Antibody Fv design against a phage protein

The target is a phage protein, or possibly one domain of it: MKKNYRTAYNQLKKLGVTVYEDDDGFRISGEDNYPEVWADYYCEFGGTVLDDFGVNHKINDILEKQGLFAEWENTGVLGVAEL

The starting Fv, numbered sequentially along each chain: VH: EVKLHQSGAELVNPGASVKISCKAPGYTFTFFAIEWVKQRPGHGLEWIGEIFLSRGRTNYNEKFKDKATFTADTSSNTAYMQLSSLTSDDSAVYYCAKGKENYWGQGTTVTVSS VL: DIELTQSPSSMYASLGERVTITCKASQDVDDVLNWFQQKPGKSPKTLIYHADELQDGVPSRFSGSGSGQDYSLIISSLEFEDMGIYYCLQDDTKPPTFGGGTKLELK

In silico complex, binder last:
């Protein structure tokens, strides 16, 4: 895992976000939303804490600072890629 | 290369406001943060906060949340920091810096007259 | 807030000497630690990021090491232009915080 991915992974994990390491990066759970709402594909929760794509702004802040972004791979998983 | 250019020195009265600019010419702002830092002799360096230019998203150090306000103009690649209700404790050099690599601007000296 | 303690607070060194400056964090910062140099009247210049990655345009005599809570900046052979103040910065845990600085002067 590249250092920018490792930094984002570690910071997300410290926030309590459920993350899954893979060969070249990591994925973010879209289904582990307690006690804080992190990601909601259906946009049923979160009020103003989620962006227009159902991703918590704190996740976006961490990713963007490392030159990364999240996108839905399916209804329960966010993939992470370079900008 | 990336060079951040800040607005010039300010001499201001207590209770006034100032607005400092930070311009990053030659590339798009859309995918990084601008960090703001205060430096005073004998008090070291303090992180004021950051702005994510593409989203307008701001994060403030709790210590400065009632002192500093960040804005941005993406069409001109310029970030701004406004400091309000100035006192002598606000006399400092203020820096902007880009992203995780911390490419620094040249600094803006603010002097609050007595 | 995470406290960063730099050692020494100031030092004298001769040209060609190996210089080591340390930074101790009050908790693990997971290698999210930067070193920067500030010369009098100048803006800061980042030397090292992610504990050991050399910033573009920085001479190879500069290096960083460490992990967890304990980090070091090393100048393998001191040059005249290396005079100034050196700071560490952690950006692992908000708010980012700075060390108190190490002033490096020639003998």
């Amino acid at each position: 895992m590249k250092k920018n991915y490792r930094t984002a992974y570690n910071q997300l994990k410290k926030l309590g976000v459920t993350v899954y390491e893979d060969d070249d990066g990591f994925r973010i759970s879209g289904e582990d939303n307690y006690p804080e709402v992190w990601a909601d594909y259906y946009c049923e929760f979160g009020g103003t804490v989620l962006d227009d794509f159902g991703v918590n702004h704190k996740i976006n802040d961490i990713l963007e600072k490392q030159g990364l972004f999240a996108e839905w791979e399916n209804t329960g998983v966010l993939g992470v890629a370079e900008l | 290369e990336v060079k951040l250019h800040q607005s010039g020195a300010e001499l201001v009265n207590p209770g006034a406001s100032v607005k400092i600019s930070c311009k990053a010419p030659g590339y798009t702002f859309t995918f990084f943060a601008i960090e703001w830092v205060k430096q005073r002799p004998g008090h070291g360096l303090e992180w004021i906060g950051e702005i994510f230019l593409s989203r307008g998203r701001t994060n403030y150090n709790e210590k400065f949340k009632d002192k500093a306000t960040f804005t941005a103009d993406t069409s001109s690649n310029t970030a701004y920091m406004q400091l309000s209700s100035l006192t002598s404790d606000d006399s400092a050099v203020y820096y902007c810096a880009k992203g995780k690599e911390n490419y620094w601007g040249q600094g803006t000296t603010v002097t609050v007259s007595s | 807030d995470i406290e960063l303690t730099q050692s020494p607070s100031s030092m004298y060194a001769s040209l060609g000497e190996r210089v080591t400056i340390t930074c101790k964090a009050s908790q693990d910062v997971d290698d999210v630690l930067n070193w920067f140099q500030q010369k009098p009247g100048k803006s800061p210049k980042t030397l090292i990021y992610h504990a050991d990655e050399l910033q573009d345009g920085v001479p190879s005599r500069f290096s960083g090491s460490g992990s967890g809570q304990d980090y070091s900046l090393i100048i393998s052979s001191l040059e005249f232009e290396d005079m100034g103040i050196y700071y560490c910065l952690q950006d692992d845990t908000k708010p980012p915080t700075f060390g108190g600085g190490t002033k490096l002067e020639l003998k």

All structures and binding outcomes here are computational predictions, and none has been measured.

1. What does VH F31R/R57T do to the starting design? Predicted binding is reduced. In CDR-H1, VH Phe31 rests against the target's loop residue Leu83, and arginine keeps that contact while also reaching target Glu64. In CDR-H2, VH Arg57 lies against target His57 and forms a salt bridge with target Asp61, both helical residues. Threonine still touches the histidine but offers the aspartate only a hydrogen bond, and VH Arg55 loses its bond to the backbone of target Asn60. These losses may outweigh the gains, which include VL His50 reaching target Asn4 and Gln66. The starting design remains the incumbent, the best so far.

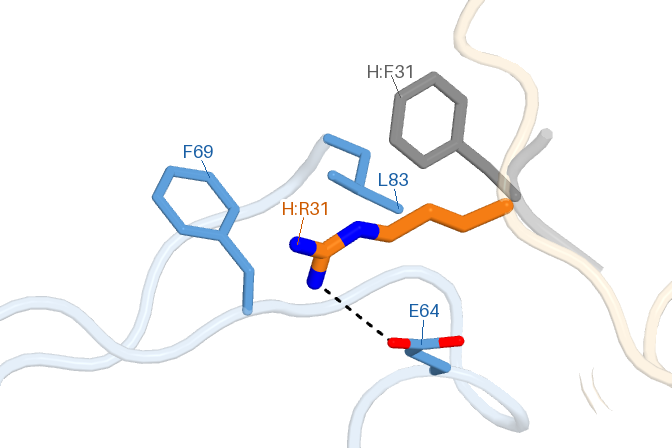
VH F31R near target Glu64, Phe69 and Leu83, with the old side chain gray, the new one orange and target residues blue. In every panel, a dashed line is a polar contact in that particular model; the description keeps to bonds found in a majority of the models.

2. How does VH F31R/R57T/K100L fare? This variant also scores below the incumbent. VH Lys100 in CDR-H3 leans on target Gln66, whereas the shorter, nonpolar leucine finds no lasting partner. VH Arg31 keeps the contact with target Leu83, but VH Thr57 only grazes target His57 and Asp61, and VH Arg55 again loses its backbone bond. The thinner interface probably explains the result.

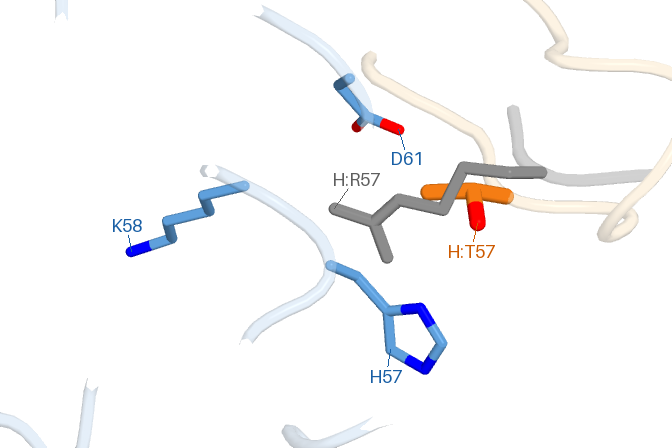
VH R57T beside target His57, Lys58 and Asp61.

3. What follows from VH E35D with VL V32L? The pair is predicted to be severely damaging, and no reliable pose emerges. In the incumbent, VH Glu35 in CDR-H1 forms a salt bridge with target Lys65, and VL Val32 in CDR-L1 brushes target Thr7. Aspartate keeps the charge with less reach, while leucine adds bulk. Either could disturb the fit, but their effects cannot be separated.

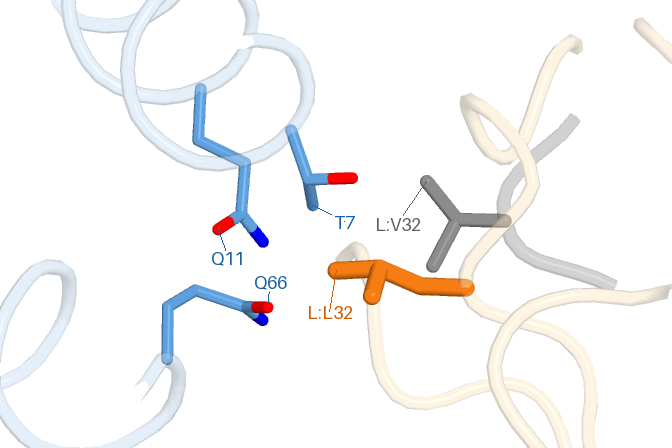
VL V32L among target Thr7, Gln11 and Gln66.

4. What happens with VH R57K and VL D92A? The variant scores far below the incumbent and cannot be placed on the target with confidence. Lysine keeps the charge of VH Arg57 but lacks the flat guanidinium group that suits target Asp61. In CDR-L3, VL Asp92 makes a salt bridge with target Lys14 and a backbone hydrogen bond with target Gln11, and alanine has no polar group to offer the lysine. Altering two separate polar contacts at once may be the cost.

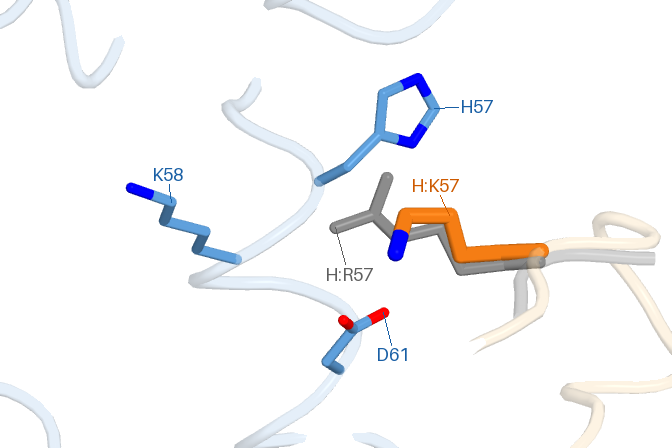
VH R57K next to target His57, Lys58 and Asp61.

5. Where does VH F31R/E35D/R57T stand? It is computed to be strongly unfavorable, with no dependable pose. It differs from the first variant only by E35D and does much worse, which points to that replacement. A shortened acid may sit poorly against target Lys65, although the uncertain structure cannot confirm this.

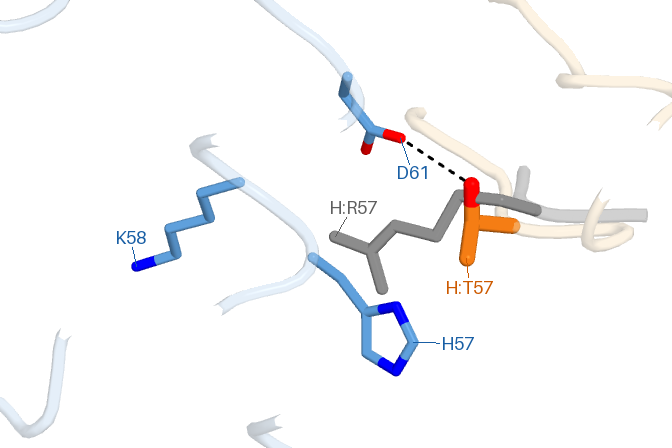
VH R57T with target His57, Lys58 and Asp61.

6. What comes of VH R57T/E101Q with VL T93E? The variant is predicted to bind more weakly. Neither glutamate nor glutamine at VH position 101, in CDR-H3, holds a target contact. VL Glu93 in CDR-L3 gains a salt bridge with target Lys14 where threonine had no partner, and VH Phe32 gains a backbone hydrogen bond with target Glu64. However, VH Thr57 trades the salt bridge with target Asp61 for a hydrogen bond, and VH Asn59 loses its bond to the same residue. The gains apparently do not compensate.

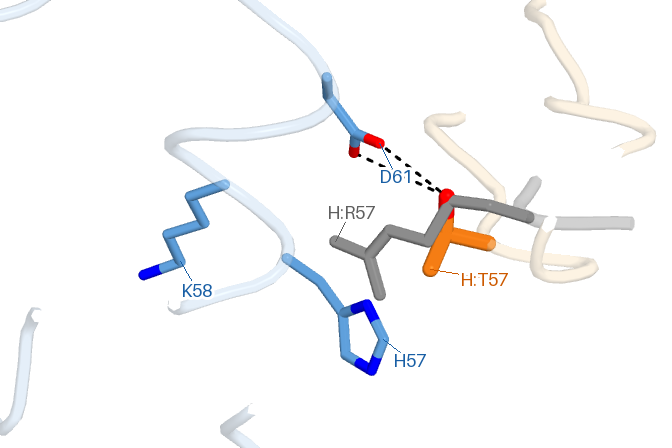
VH R57T facing target His57, Lys58 and Asp61.

7. What is the effect of VH F29S/S54N with VL K94P? Predicted binding is improved. VL Lys94 in CDR-L3 places a positive charge close to target Lys65, and proline removes it without making a contact of its own. VH position 29 in CDR-H1 has no steady partner before or after. In CDR-H2, VH Asn54 gives up the serine's hydrogen bond to target Glu64, while VL His50 gains one to target Gln66. Relief of charge repulsion is a plausible explanation, though no replacement is tested alone. All three are carried forward in the new incumbent.

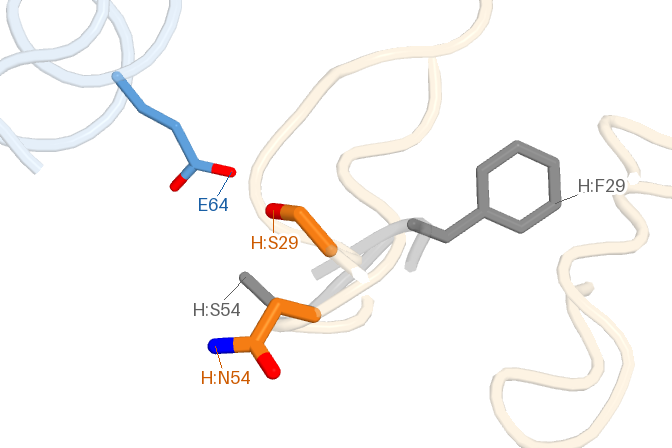
VH S54N and F29S, shown with target Glu64.

8. How does the incumbent respond to VH F31K/F52L/R57T? Predicted binding is sharply reduced, and the pose becomes uncertain. The ring of VH Phe52 in CDR-H2 lies across target Asp61, Glu64 and Lys65, a stretch of helix that leucine may cover less well. The variant also removes the VH Phe31 ring from target Leu83 and the VH Arg57 charge from target Asp61, so the blame cannot be assigned.

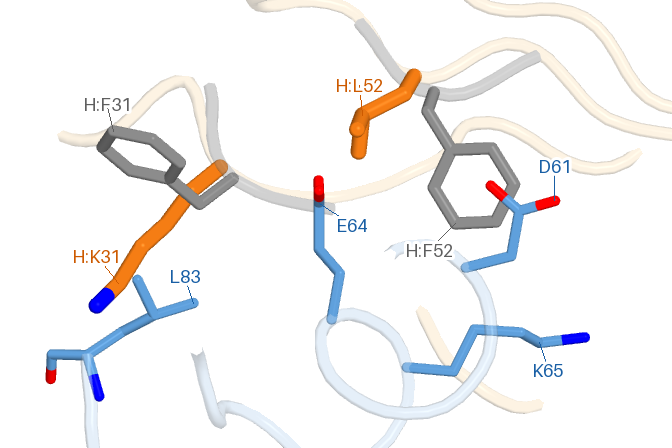
VH F31K and F52L, laid onto the earlier design's pose, with target Asp61, Glu64, Lys65 and Leu83.

9. What does VH F31L/E35W bring? It scores below the incumbent. VH Leu31 loses the phenylalanine's contact with target Leu83 and only skims target Glu64. VH Trp35 barely meets target Lys65 and cannot replace the glutamate's salt bridge. These losses seem to outweigh a hydrogen bond from VH Asn54 to target Glu64 and a salt bridge from VL Glu53 to target Lys3. Why tryptophan leaves a pose intact when the variants with VH Asp35 do not is unexplained.

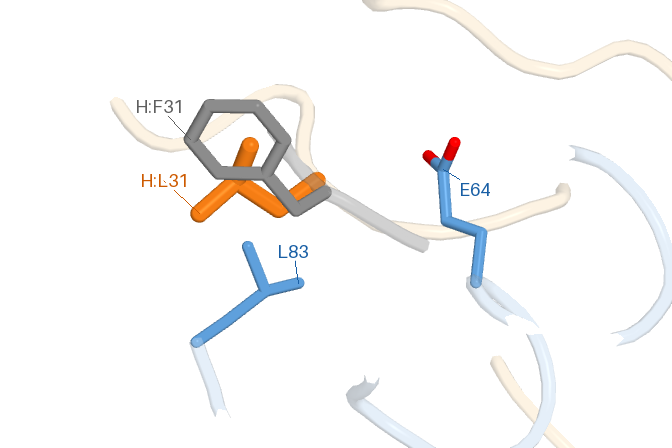
VH F31L near target Glu64 and Leu83.

10. How does VH E35F/F52W compare? It is predicted to bind far more weakly, and its placement is unresolved. Both positions meet target Lys65 in the incumbent. Phenylalanine removes one of that lysine's acidic partners and tryptophan enlarges the ring beside it, so lost charge pairing and crowding are both possible causes.

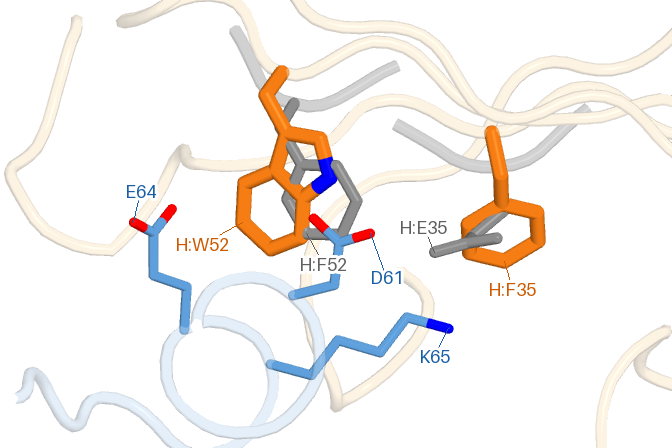
VH F52W and E35F beside target Asp61, Glu64 and Lys65.

11. What results from VH F31A/R57Y? The pair is computed to be highly unfavorable and yields no trustworthy pose. Alanine is probably too short to reach target Leu83 as VH Phe31 does. Tyrosine puts a rigid, neutral ring where the flexible VH Arg57 pairs with target Asp61, and it may fit badly there.

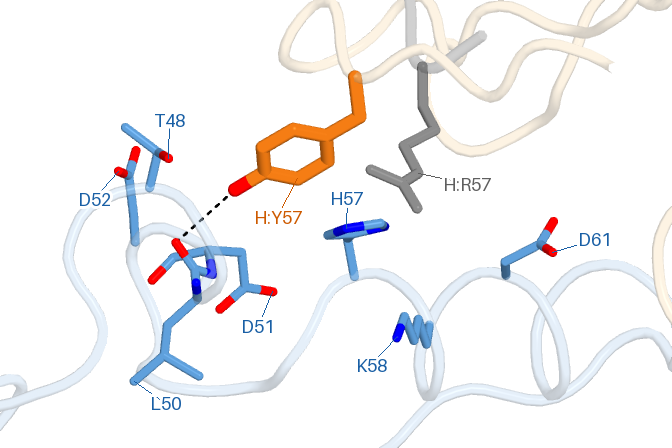
VH R57Y with nearby target residues including Asp52, His57, Lys58 and Asp61.

12. What about VH F52E/K100N? This variant falls far below the incumbent, without a credible pose. Glutamate replaces the VH Phe52 ring with a negative charge near target Asp61 and Glu64, which could add repulsion to the lost packing. VH Lys100 only brushes target Lys65 and Gln66 in this incumbent, so F52E is the likelier cause, though it is not isolated.

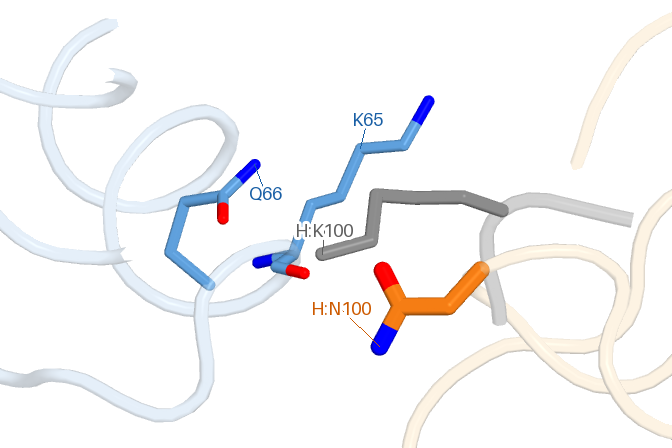
VH K100N, laid onto the earlier design's pose, with target Lys65 and Gln66.

13. How does VH R57Y fare alongside VL P94L? The combination is predicted to be very damaging, and the model settles on no convincing arrangement. Tyrosine again removes the salt bridge with target Asp61. VL Pro94 has no stable target contact, but leucine could loosen CDR-L3. Two poor variants now share VH Tyr57, which casts suspicion on it without proving the case.

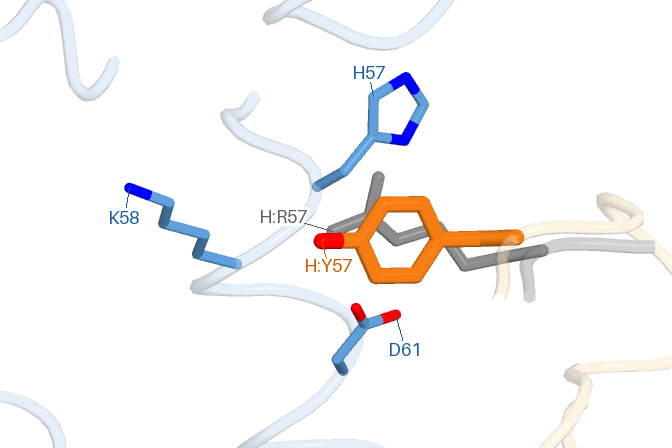
VH R57Y near target His57, Lys58 and Asp61.

14. What does VH R57T with VL D30S produce? Predicted binding is greatly reduced. In CDR-L1, VL Asp30 forms a salt bridge with target Lys14, whereas serine only grazes target Asn10. VH Thr57 touches target His57 and hydrogen-bonds to target Asp61, but the arginine's salt bridge and the VH Asn59 bond to that aspartate are gone. Gains elsewhere include a salt bridge from VL Asp31 to target Lys3. Weakening two sites together may matter, yet the contacts do not fully explain so large a drop.

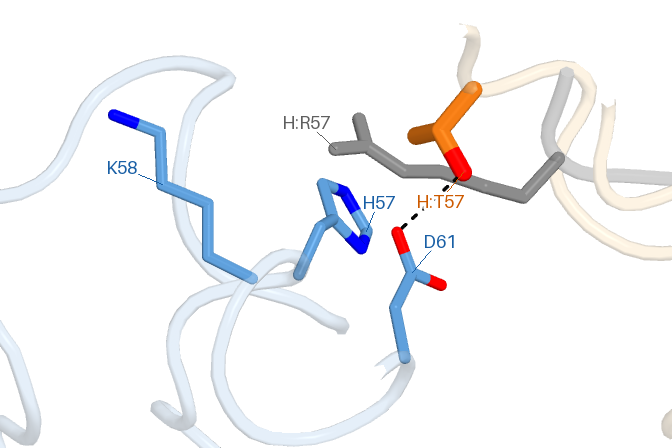
VH R57T alongside target His57, Lys58 and Asp61.

15. What is the outcome of VH F32W with VL D30E/D92S? The set is predicted to be tolerated, scoring about level with the incumbent, which stays. In CDR-H1, VH Trp32 keeps the phenylalanine's backbone hydrogen bond with target Glu64. VL Glu30 preserves the salt bridge with target Lys14 and also reaches target Asn10. VL Ser92 keeps the backbone bond with target Gln11 and exchanges its salt bridge with Lys14 for hydrogen bonds, joined by one from VL Thr93. The lysine thus remains well supplied with partners, which may explain the tie.

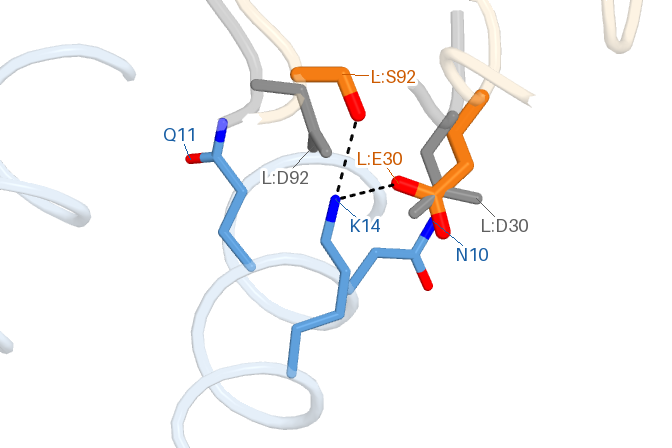
VL D92S and D30E with target Asn10, Gln11 and Lys14.

16. What happens with VL D30N/D91N? Predicted binding is essentially unchanged, and the incumbent stays. VL Asn30 loses the salt bridge with target Lys14. In CDR-L3, VL Asn91 loses the one with target Lys65 but keeps its backbone bond with target Gln11. VL His50 also lets go of target Gln66. Both lysines still have other acids nearby, and VL Thr93 and Glu53 gain contacts with target Lys14 and Lys3 respectively, perhaps offsetting the losses.

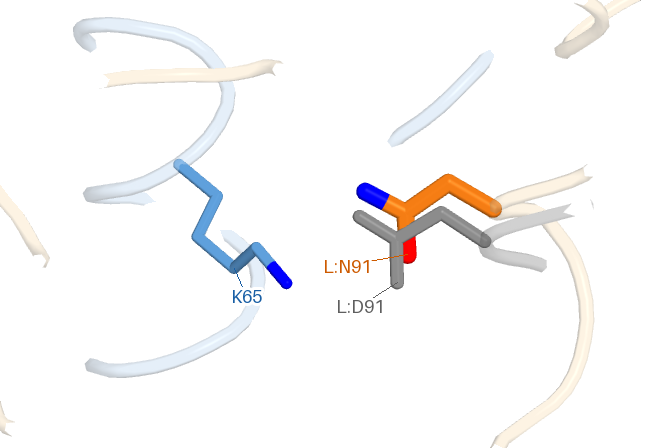
VL D91N beside target Lys65.

17. What does VH F31R/R57T do to the present incumbent? Here it is predicted to be advantageous, and both replacements are kept. As in the first variant, VH Arg31 lies against target Glu64 and Leu83, while VH Thr57 touches target His57 and hydrogen-bonds to target Asp61. This time VH Arg55 gains packing and hydrogen bonding with target His57, and VL Asp30 swaps its salt bridge with target Lys14 for a hydrogen bond to target Asn10. The pair differs from its first appearance only in the accompanying VH F29S/S54N and VL K94P, so its value depends on that background, possibly through how CDR-H2 settles.

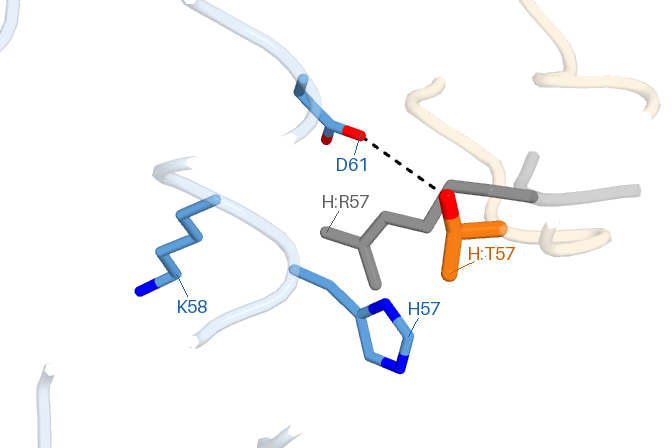
VH R57T against target His57, Lys58 and Asp61.

The best design carries VH F29S/F31R/S54N/R57T and VL K94P. It scores far above the starting design, and its predicted interface is of moderate confidence.

Its sequence is: VH: EVKLHQSGAELVNPGASVKISCKAPGYTSTRFAIEWVKQRPGHGLEWIGEIFLNRGTTNYNEKFKDKATFTADTSSNTAYMQLSSLTSDDSAVYYCAKGKENYWGQGTTVTVSS VL: DIELTQSPSSMYASLGERVTITCKASQDVDDVLNWFQQKPGKSPKTLIYHADELQDGVPSRFSGSGSGQDYSLIISSLEFEDMGIYYCLQDDTPPPTFGGGTKLELK

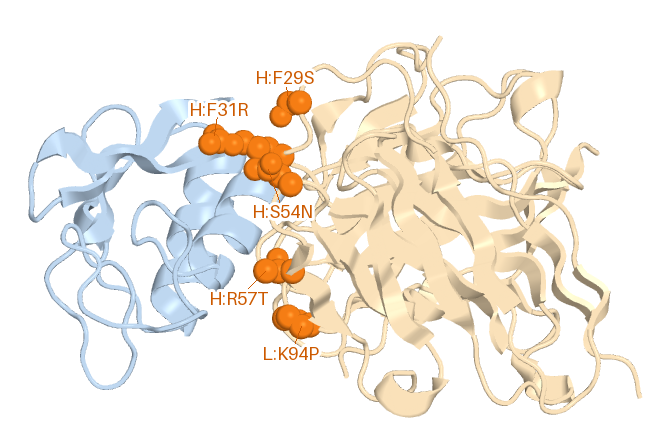
The whole final complex, with the target pale blue, the binder pale orange and side chains that differ from the start as orange spheres.

The predictions favor a binder that matches the charges on this largely helical surface. Target Lys65 is met by VH Glu35, VH Glu50 and VL Asp91, preferably with no positive charge at VL position 94. Every variant that alters VH Glu35 scores lower, whereas VL Asp91 can become asparagine alongside VL D30N. Target Asp61 and Glu64 pair with VH Arg55, while VH Thr57 and Asn59 supply hydrogen bonds to Asp61 and VH Phe52 covers the helix. A long side chain at VH position 31 reaches target Leu83, but the arginine there and the threonine at VH position 57 are favored only as a pair, and only with the other retained replacements.

On the VL side, the models place Asp31, His50, Asp52 and Glu53 around target Lys3, and accept several acidic or polar arrangements at positions 30 and 92 near target Lys14. They argue against shortening or neutralizing VH Glu35, replacing VH Phe52, putting tyrosine at VH position 57, or changing VH Arg57 while stripping an acid from beside target Lys14. These cautions all come from combined replacements, so they are less certain for any single one.